# Shaping a nanobody against a bacterial endonuclease domain

The target is an endonuclease domain-containing protein from Pseudomonadota, and the sequence may cover just one of its domains.

Target: MRSNPTEAERKLWMLLRGKRLGGFKFKRQQPITPYIIDFVCFEYRLIVEVDGSQHADNAYDTKRDDWLKSQGFKILRLWNNDIMNDEEGVLAAIMVALEVDKAASSRLID

Starting nanobody: QVQLVESGGGLVQPGRSLRLSCAASGYSISLLKIAWYRQAPGKQRELVASINSKNETNYADSVKGRFTISRDNGKNTVYLQMNSLKPEDTAVYYCNVRYLDYWGQGTQVTVSS

Predicted complex (target, then binder):
Amino acid sequence: MRSNPTEAERKLWMLLRGKRLGGFKFKRQQPITPYIIDFVCFEYRLIVEVDGSQHADNAYDTKRDDWLKSQGFKILRLWNNDIMNDEEGVLAAIMVALEVDKAASSRLID
Amino acid sequence: QVQLVESGGGLVQPGRSLRLSCAASGYSISLLKIAWYRQAPGKQRELVASINSKNETNYADSVKGRFTISRDNGKNTVYLQMNSLKPEDTAVYYCNVRYLDYWGQGTQVTVSS
């Protein structure tokens, strides 16, 4: 068995908590009714979820994902093995999602 | 904003080679996991190759030994070297930043006698 989702979830939380990643605030196990979300940065509407399968890219659960996207969220569904084995790549993907959204928000305010 | 532009596709005879490029702008891809996908008419898009932040690579079984993915961080570009091309390699090829919804427009590869 590859790494289990609980281990990858715990590792990812340790990397995100306390604004450790770029000063962005994440919360875990947050309700966005009717769903409970692994990790979310509400300020930039970024959801991050851990999946135990290699198909944890943008095609995993289209109904749930479409609904969350209709509510303004972007979803990153990360493969647990990448969290355990390619931490830098995972954090880089999260940062790109956050920084692009931050730049878009600045342009709207202007 | 991250933008990806694929190039290098074309019409070639079986057994020939092509090199696809995926040039990124707006953000550095040096730490990102980049993948090439392809989609033939009437088929689902399939993963062809990926390269992670440590330059570790993975390939679909159908292309192993013939295709090579590589990265040039100085040019912010990922390549797909496609050797010994076969008619079944005919498809539109897309590059993508894994986990993010950043895709190029695709480049057509047609392998036909």

Numbering runs sequentially along each chain, not by an antibody scheme. The site combines a hydrophobic helix face (Ala92, Ala93, Val96, Ala97), a neighbouring strand around Leu76 and Arg77, and the acidic Asp82, Asp86 and Glu99. All structures and outcomes here come from computer modelling and, though plausible, have not been checked by experiment.

Every substitution is in the nanobody. Each step is compared with the working design, the best one so far.

## 1. Position 98

Changing Arg98 to Phe in CDR3 is predicted to boost binding. Arginine hydrogen-bonds to the backbone of target Gln54, whereas phenylalanine rests against target Trp79. Aromatic contact probably offers more than an exposed hydrogen bond, for which water competes. Phe98 joins the working design.

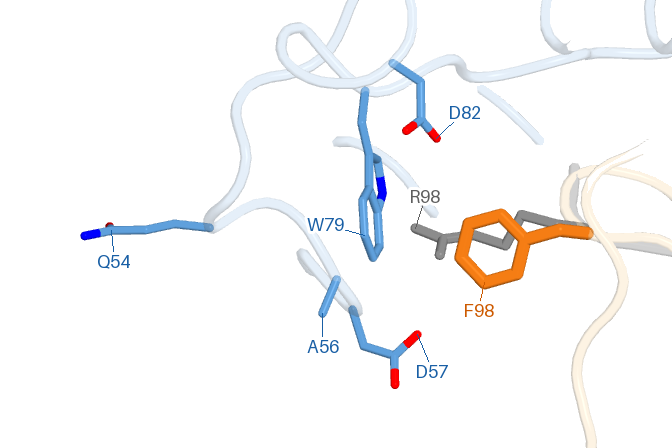
Arg98 to Phe near target Gln54 and Trp79, with the old side chain gray, the new one orange and target residues blue. Each close-up shows one of several predicted models, with close polar atoms joined by dashes; the discussion ignores those that don't recur across predictions.

## 2. Positions 27, 52 and 53

Tyr27 to Trp in CDR1, with Asn52 to His and Ser53 to His in CDR2, is predicted to diminish binding sharply. Both histidines hydrogen-bond to target Asp86. Trp27 keeps the contact with target Val96 but loses tyrosine's hydrogen bond to target Glu99. The nanobody's Lys54 and Tyr99 also lose bonds to the target backbone. These losses may outweigh the gains, and the set is dropped.

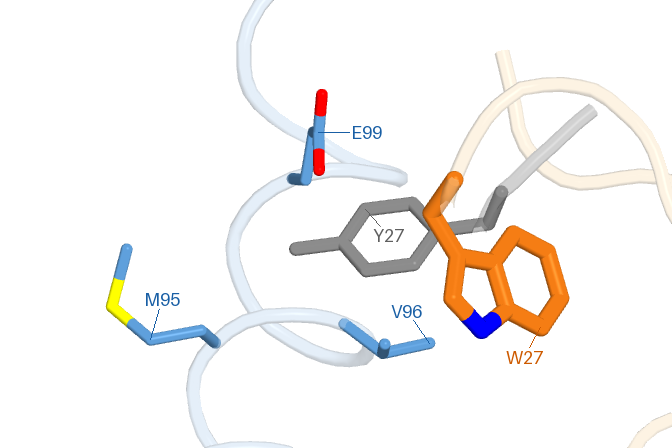
Tyr27 to Trp beside target Met95, Val96 and Glu99.

## 3. Position 99

Substituting Tyr99 to Leu in CDR3 is predicted to diminish binding greatly. Tyrosine lies along target Arg77 to Trp79 and hydrogen-bonds to target Asp82 and the Trp79 backbone. Leucine has no hydroxyl, and the model cannot place the variant reliably. Tyrosine stays, apparently an anchor in this setting.

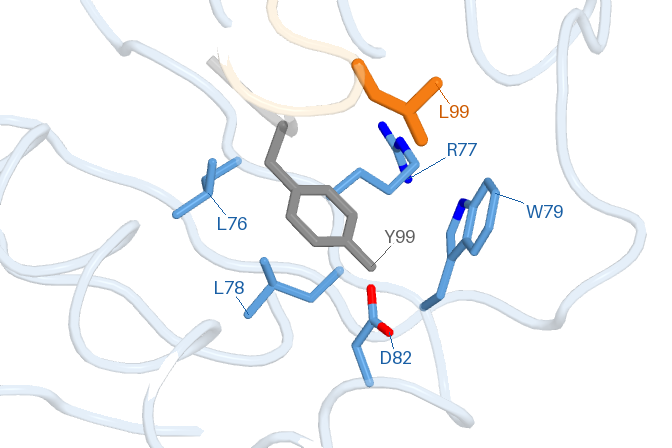
Tyr99 to Leu, overlaid on the earlier pose, near target Arg77, Trp79 and Asp82.

## 4. Positions 31, 54 and 98

Leu31 to Tyr (CDR1), Lys54 to Tyr (CDR2) and Phe98 to Arg (CDR3) together are predicted to diminish binding severely. Leu31 only grazes the target helix, Lys54 bonds to the backbone of target Asn85, and Phe98 meets target Trp79. No dependable complex emerges. Undoing step 1 plausibly contributes, and all three are discarded.

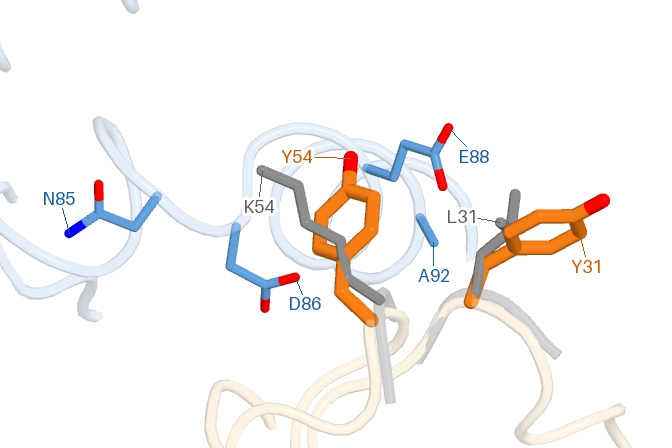
Leu31 to Tyr and Lys54 to Tyr, with target Asn85, Asp86, Glu88 and Ala92.

## 5. Position 32

Leu32 to Ile in CDR1 is predicted to diminish binding markedly. Leucine touches target Ala92 and Val96, while isoleucine, branching nearer the backbone, reaches only Ala92. Other contacts rearrange, with nanobody Val2 replacing Tyr102 against target Val96. In this pose isoleucine seems to fit the helix less well, so leucine remains.

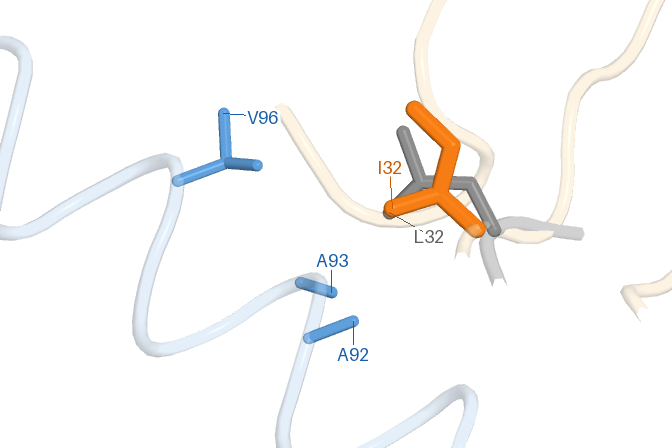
Leu32 to Ile facing target Ala92, Ala93 and Val96.

## 6. Positions 31 and 99

Pairing Leu31 to Lys with Tyr99 to Leu is predicted to boost binding. Lys31 turns a glancing contact into a salt bridge with target Glu88. Leu99 gives up tyrosine's hydrogen bonds but still touches target Arg77 and Trp79, and its backbone now bonds to that of Arg77.

The pose shifts: nanobody Val2 gains a backbone bond with target Glu99, while nanobody Tyr27 lets go of it. Since Leu99 alone fares poorly in step 3, Lys31 may help establish this new arrangement. Both are carried forward.

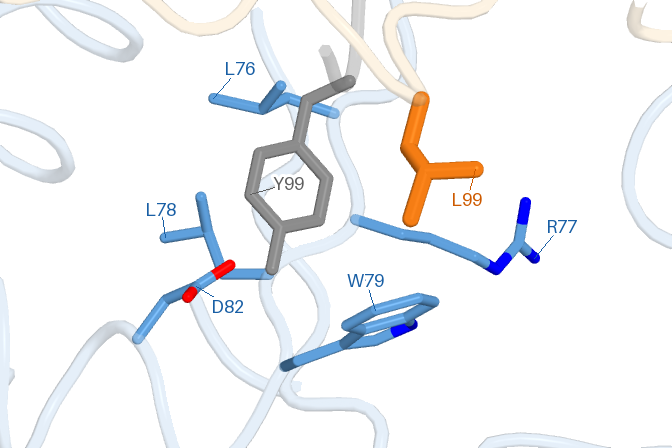
Tyr99 to Leu alongside target Arg77, Trp79 and Asp82.

## 7. Position 56

With Glu56 to Ser in CDR2, predicted binding is essentially unchanged. Neither side chain makes lasting contact with the target, which probably explains why losing the charge matters little. The working design keeps Glu56.

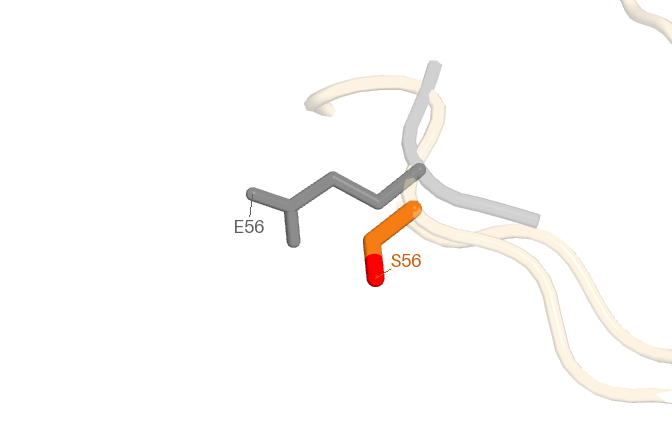
Glu56 to Ser, with no target residue close enough to draw.

## 8. Position 58

Asn58 to Asp, also in CDR2, is predicted to leave binding about level. This position likewise has no steady partner, so the added charge seems to go unnoticed. Asn58 is retained.

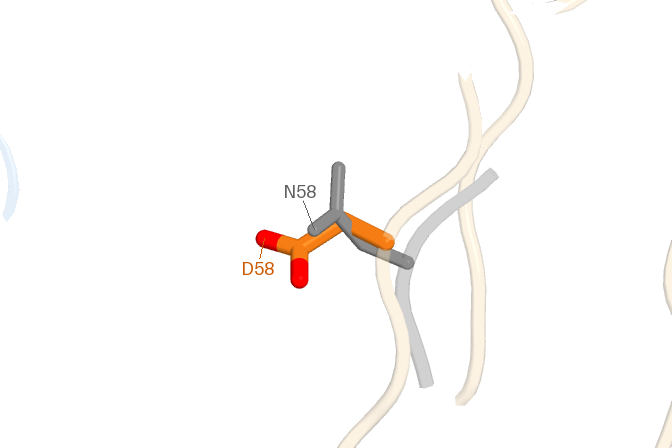
Asn58 to Asp, with no target residue near enough to show.

## 9. Positions 27, 33 and 101

Combining Tyr27 to Leu and Lys33 to Trp in CDR1 with Asp101 to Asn in CDR3 is predicted to diminish binding steeply. Tyr27 covers target Ala92, Met95 and Val96, and Lys33 brushes target Trp79. Nanobody Asp101 forms a salt bridge with target Lys69, despite the like charge of target Asp65 nearby, and pairs backbones with target Ile75.

The variant's placement is uncertain. Neutral asparagine cannot keep the salt bridge, but the smaller Leu27 or bulky Trp33 could also be responsible. None is kept.

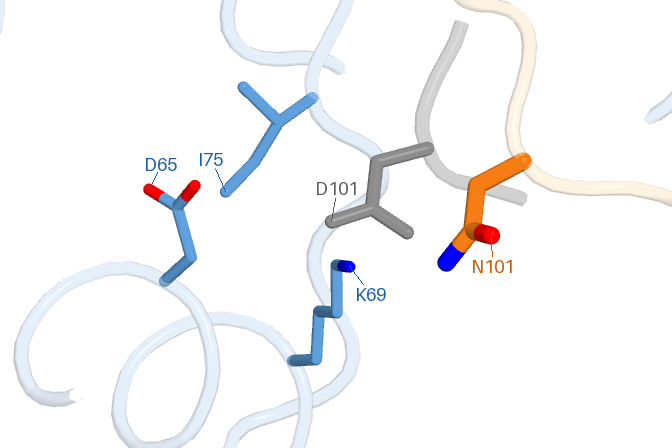
Asp101 to Asn near target Asp65, Lys69 and Ile75.

## 10. Positions 27, 53 and 97

Tyr27 to Val, Ser53 to Lys and Val97 to Leu are jointly predicted to diminish binding heavily. Val97, in CDR3, nestles against target Ala93 and Val96, while Ser53 skims target Asp86. The model finds no convincing arrangement. Leucine may crowd the helix, or valine may cover less of it than Tyr27 does. The working design stands.

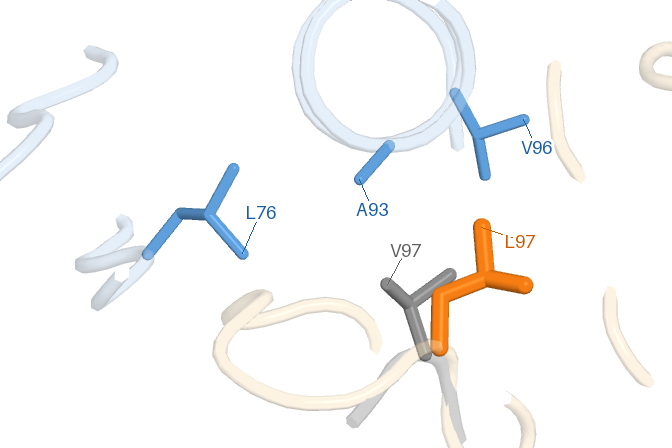
Val97 to Leu, overlaid on the earlier pose, by target Leu76, Ala93 and Val96.

## 11. Positions 31, 32 and 34

Three CDR1 substitutions, Lys31 to Leu, Leu32 to Ile and Ile34 to Met, are predicted to boost binding. Position 31 surrenders its salt bridge with target Glu88, so that bridge is not indispensable. Ile32 keeps leucine's contacts with target Ala92, Ala93 and Val96, unlike in step 5, perhaps because the pose has shifted. Position 34 has no steady target contact before or after.

Nanobody Tyr102 gains hydrogen bonds with target Lys102, but the contacts do not reveal which substitution helps. All three enter the working design.

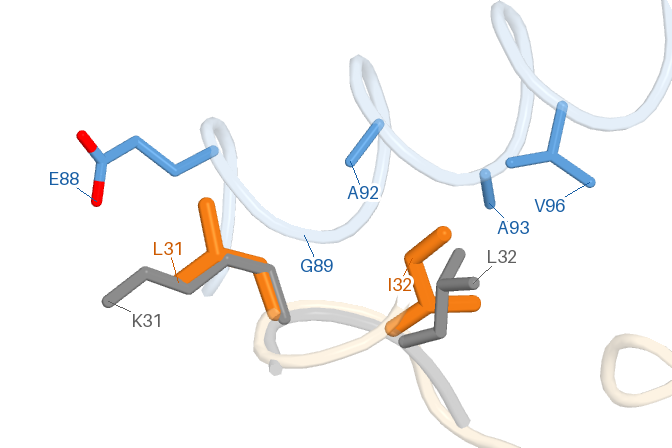
Leu32 to Ile and Lys31 to Leu along target Glu88, Ala92, Ala93 and Val96.

## 12. Positions 101 and 102

In CDR3, Asp101 to Gly with Tyr102 to Val is predicted to diminish binding strongly. Tyr102 sits against target Lys74, Val100 and Lys102, and Asp101 pairs with target Lys69. The model no longer settles on a complex, plausibly because both the ring and the salt bridge are gone. The pair is rejected.

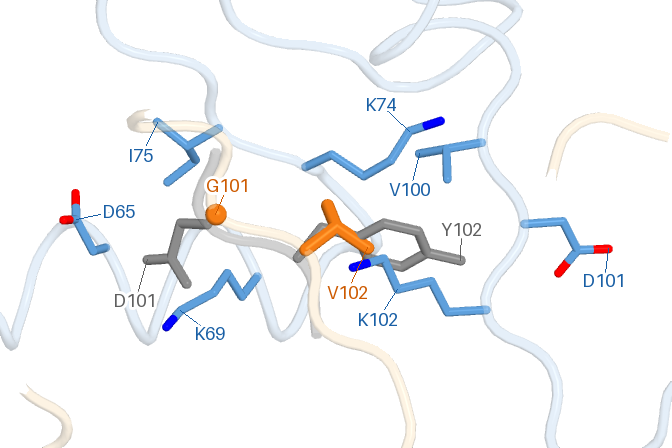
Tyr102 to Val and Asp101 to Gly, overlaid on the earlier pose, near target Lys69, Lys74, Val100 and Lys102.

## 13. Positions 98 and 102

A large predicted drop in binding follows Phe98 to Ala with Tyr102 to Asp. The rings that meet target Trp79 and Val100 both disappear, and the docking becomes unreliable. Aspartate might complement the target's nearby lysines, but it offers little nonpolar surface. Both aromatics stay.

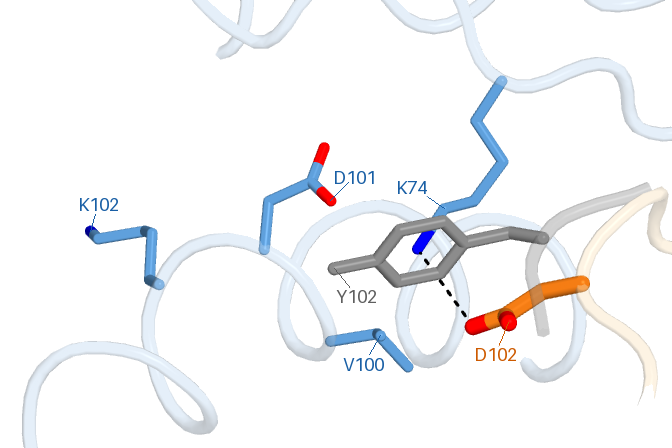
Tyr102 to Asp beside target Lys74, Val100 and Lys102.

## 14. Positions 32, 53 and 101

Ile32 to Val, Ser53 to Gly and Asp101 to Tyr are predicted to diminish binding substantially. They shorten a side chain on the target helix, remove one that skims target Asp86, and eliminate the charge facing target Lys69. With no trustworthy structure, their effects cannot be separated. The set is dropped.

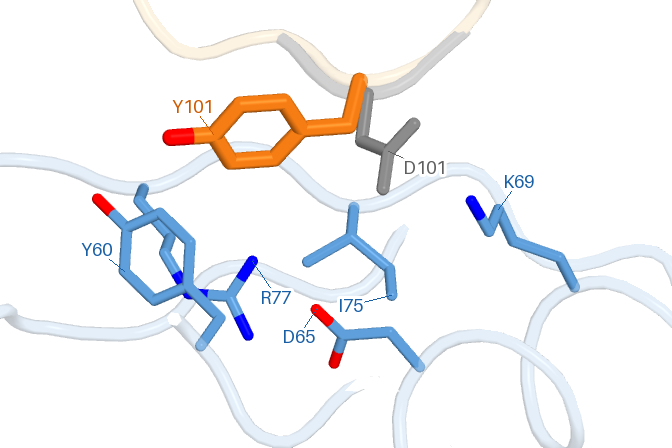
Asp101 to Tyr, overlaid on the earlier pose, among target Tyr60, Asp65, Lys69 and Ile75.

## 15. Positions 98 and 99

Reverting Phe98 to Arg and Leu99 to Tyr is predicted to diminish binding drastically. Both outgoing residues touch target Trp79, and the variant has no well-defined pose. The starting design accommodates Arg98 and Tyr99, so they may be incompatible with the altered CDR1. Phe98 and Leu99 remain.

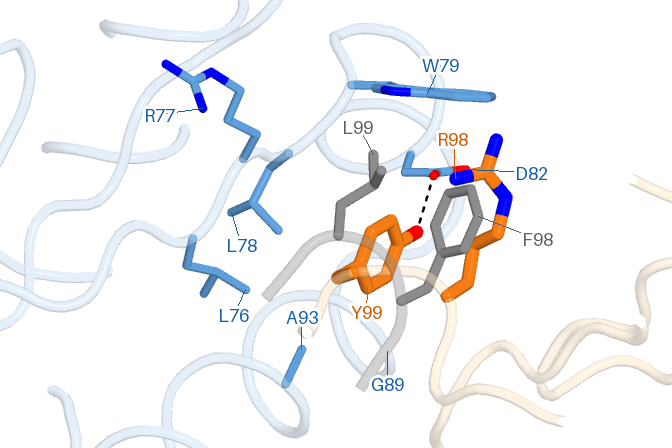
Leu99 to Tyr and Phe98 to Arg near target Arg77, Trp79 and Asp82.

## 16. Positions 27, 100 and 102

Tyr27 to Trp, Leu100 to Lys and Tyr102 to Ile are predicted to diminish binding by a wide margin. Leu100, in CDR3, contacts target Leu76 and Ala97, where burying a charge would probably be costly. The tyrosines facing target Val96 and Val100 change too, and the model cannot position the variant, so the cause is unresolved. None is adopted.

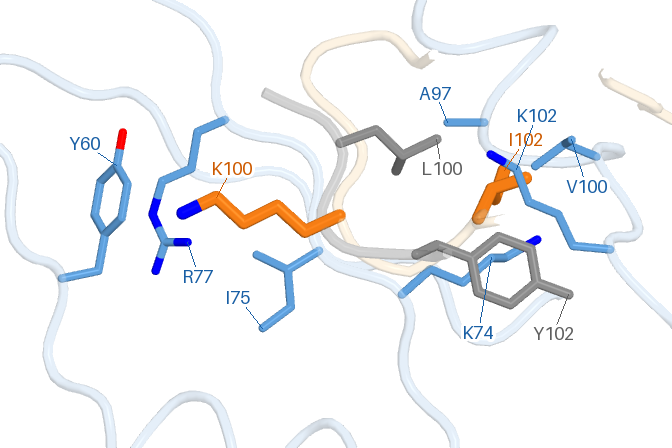
Tyr102 to Ile and Leu100 to Lys, overlaid on the earlier pose, near target Lys74, Ala97 and Val100.

## What the target wants

The best design comes from step 11 and carries Ile32, Met34, Phe98 and Leu99. Its interface is confidently modelled, and it is predicted to bind far better than the start.

Final nanobody: QVQLVESGGGLVQPGRSLRLSCAASGYSISLIKMAWYRQAPGKQRELVASINSKNETNYADSVKGRFTISRDNGKNTVYLQMNSLKPEDTAVYYCNVFLLDYWGQGTQVTVSS

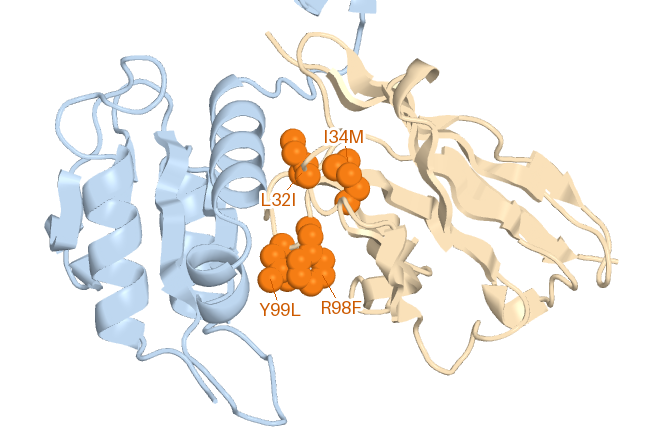
The final complex, with the target pale blue, the nanobody pale orange and side chains that differ from the start as orange spheres.

The predictions favor nonpolar cover of the target helix by nanobody Tyr27, Ile32, Val97 and Leu100, with Val2 beside them. They favor an aromatic ring at position 98 against target Trp79, and backbone pairing of nanobody Leu99 and Asp101 with the target strand. The choices at 32 and 99 appear to depend on their neighbours and should be judged together.

Around this core, the favored design pairs nanobody Asp101 with target Lys69, nanobody Lys33 with target Asp82, and nanobody Tyr102 with target Val100 and Lys102. The substitutions tried at 56 and 58 make little difference. Avoid removing the rings at 27, 98 and 102, losing the acid at 101 or putting a charge at 100, bearing in mind that these warnings rest on combined substitutions.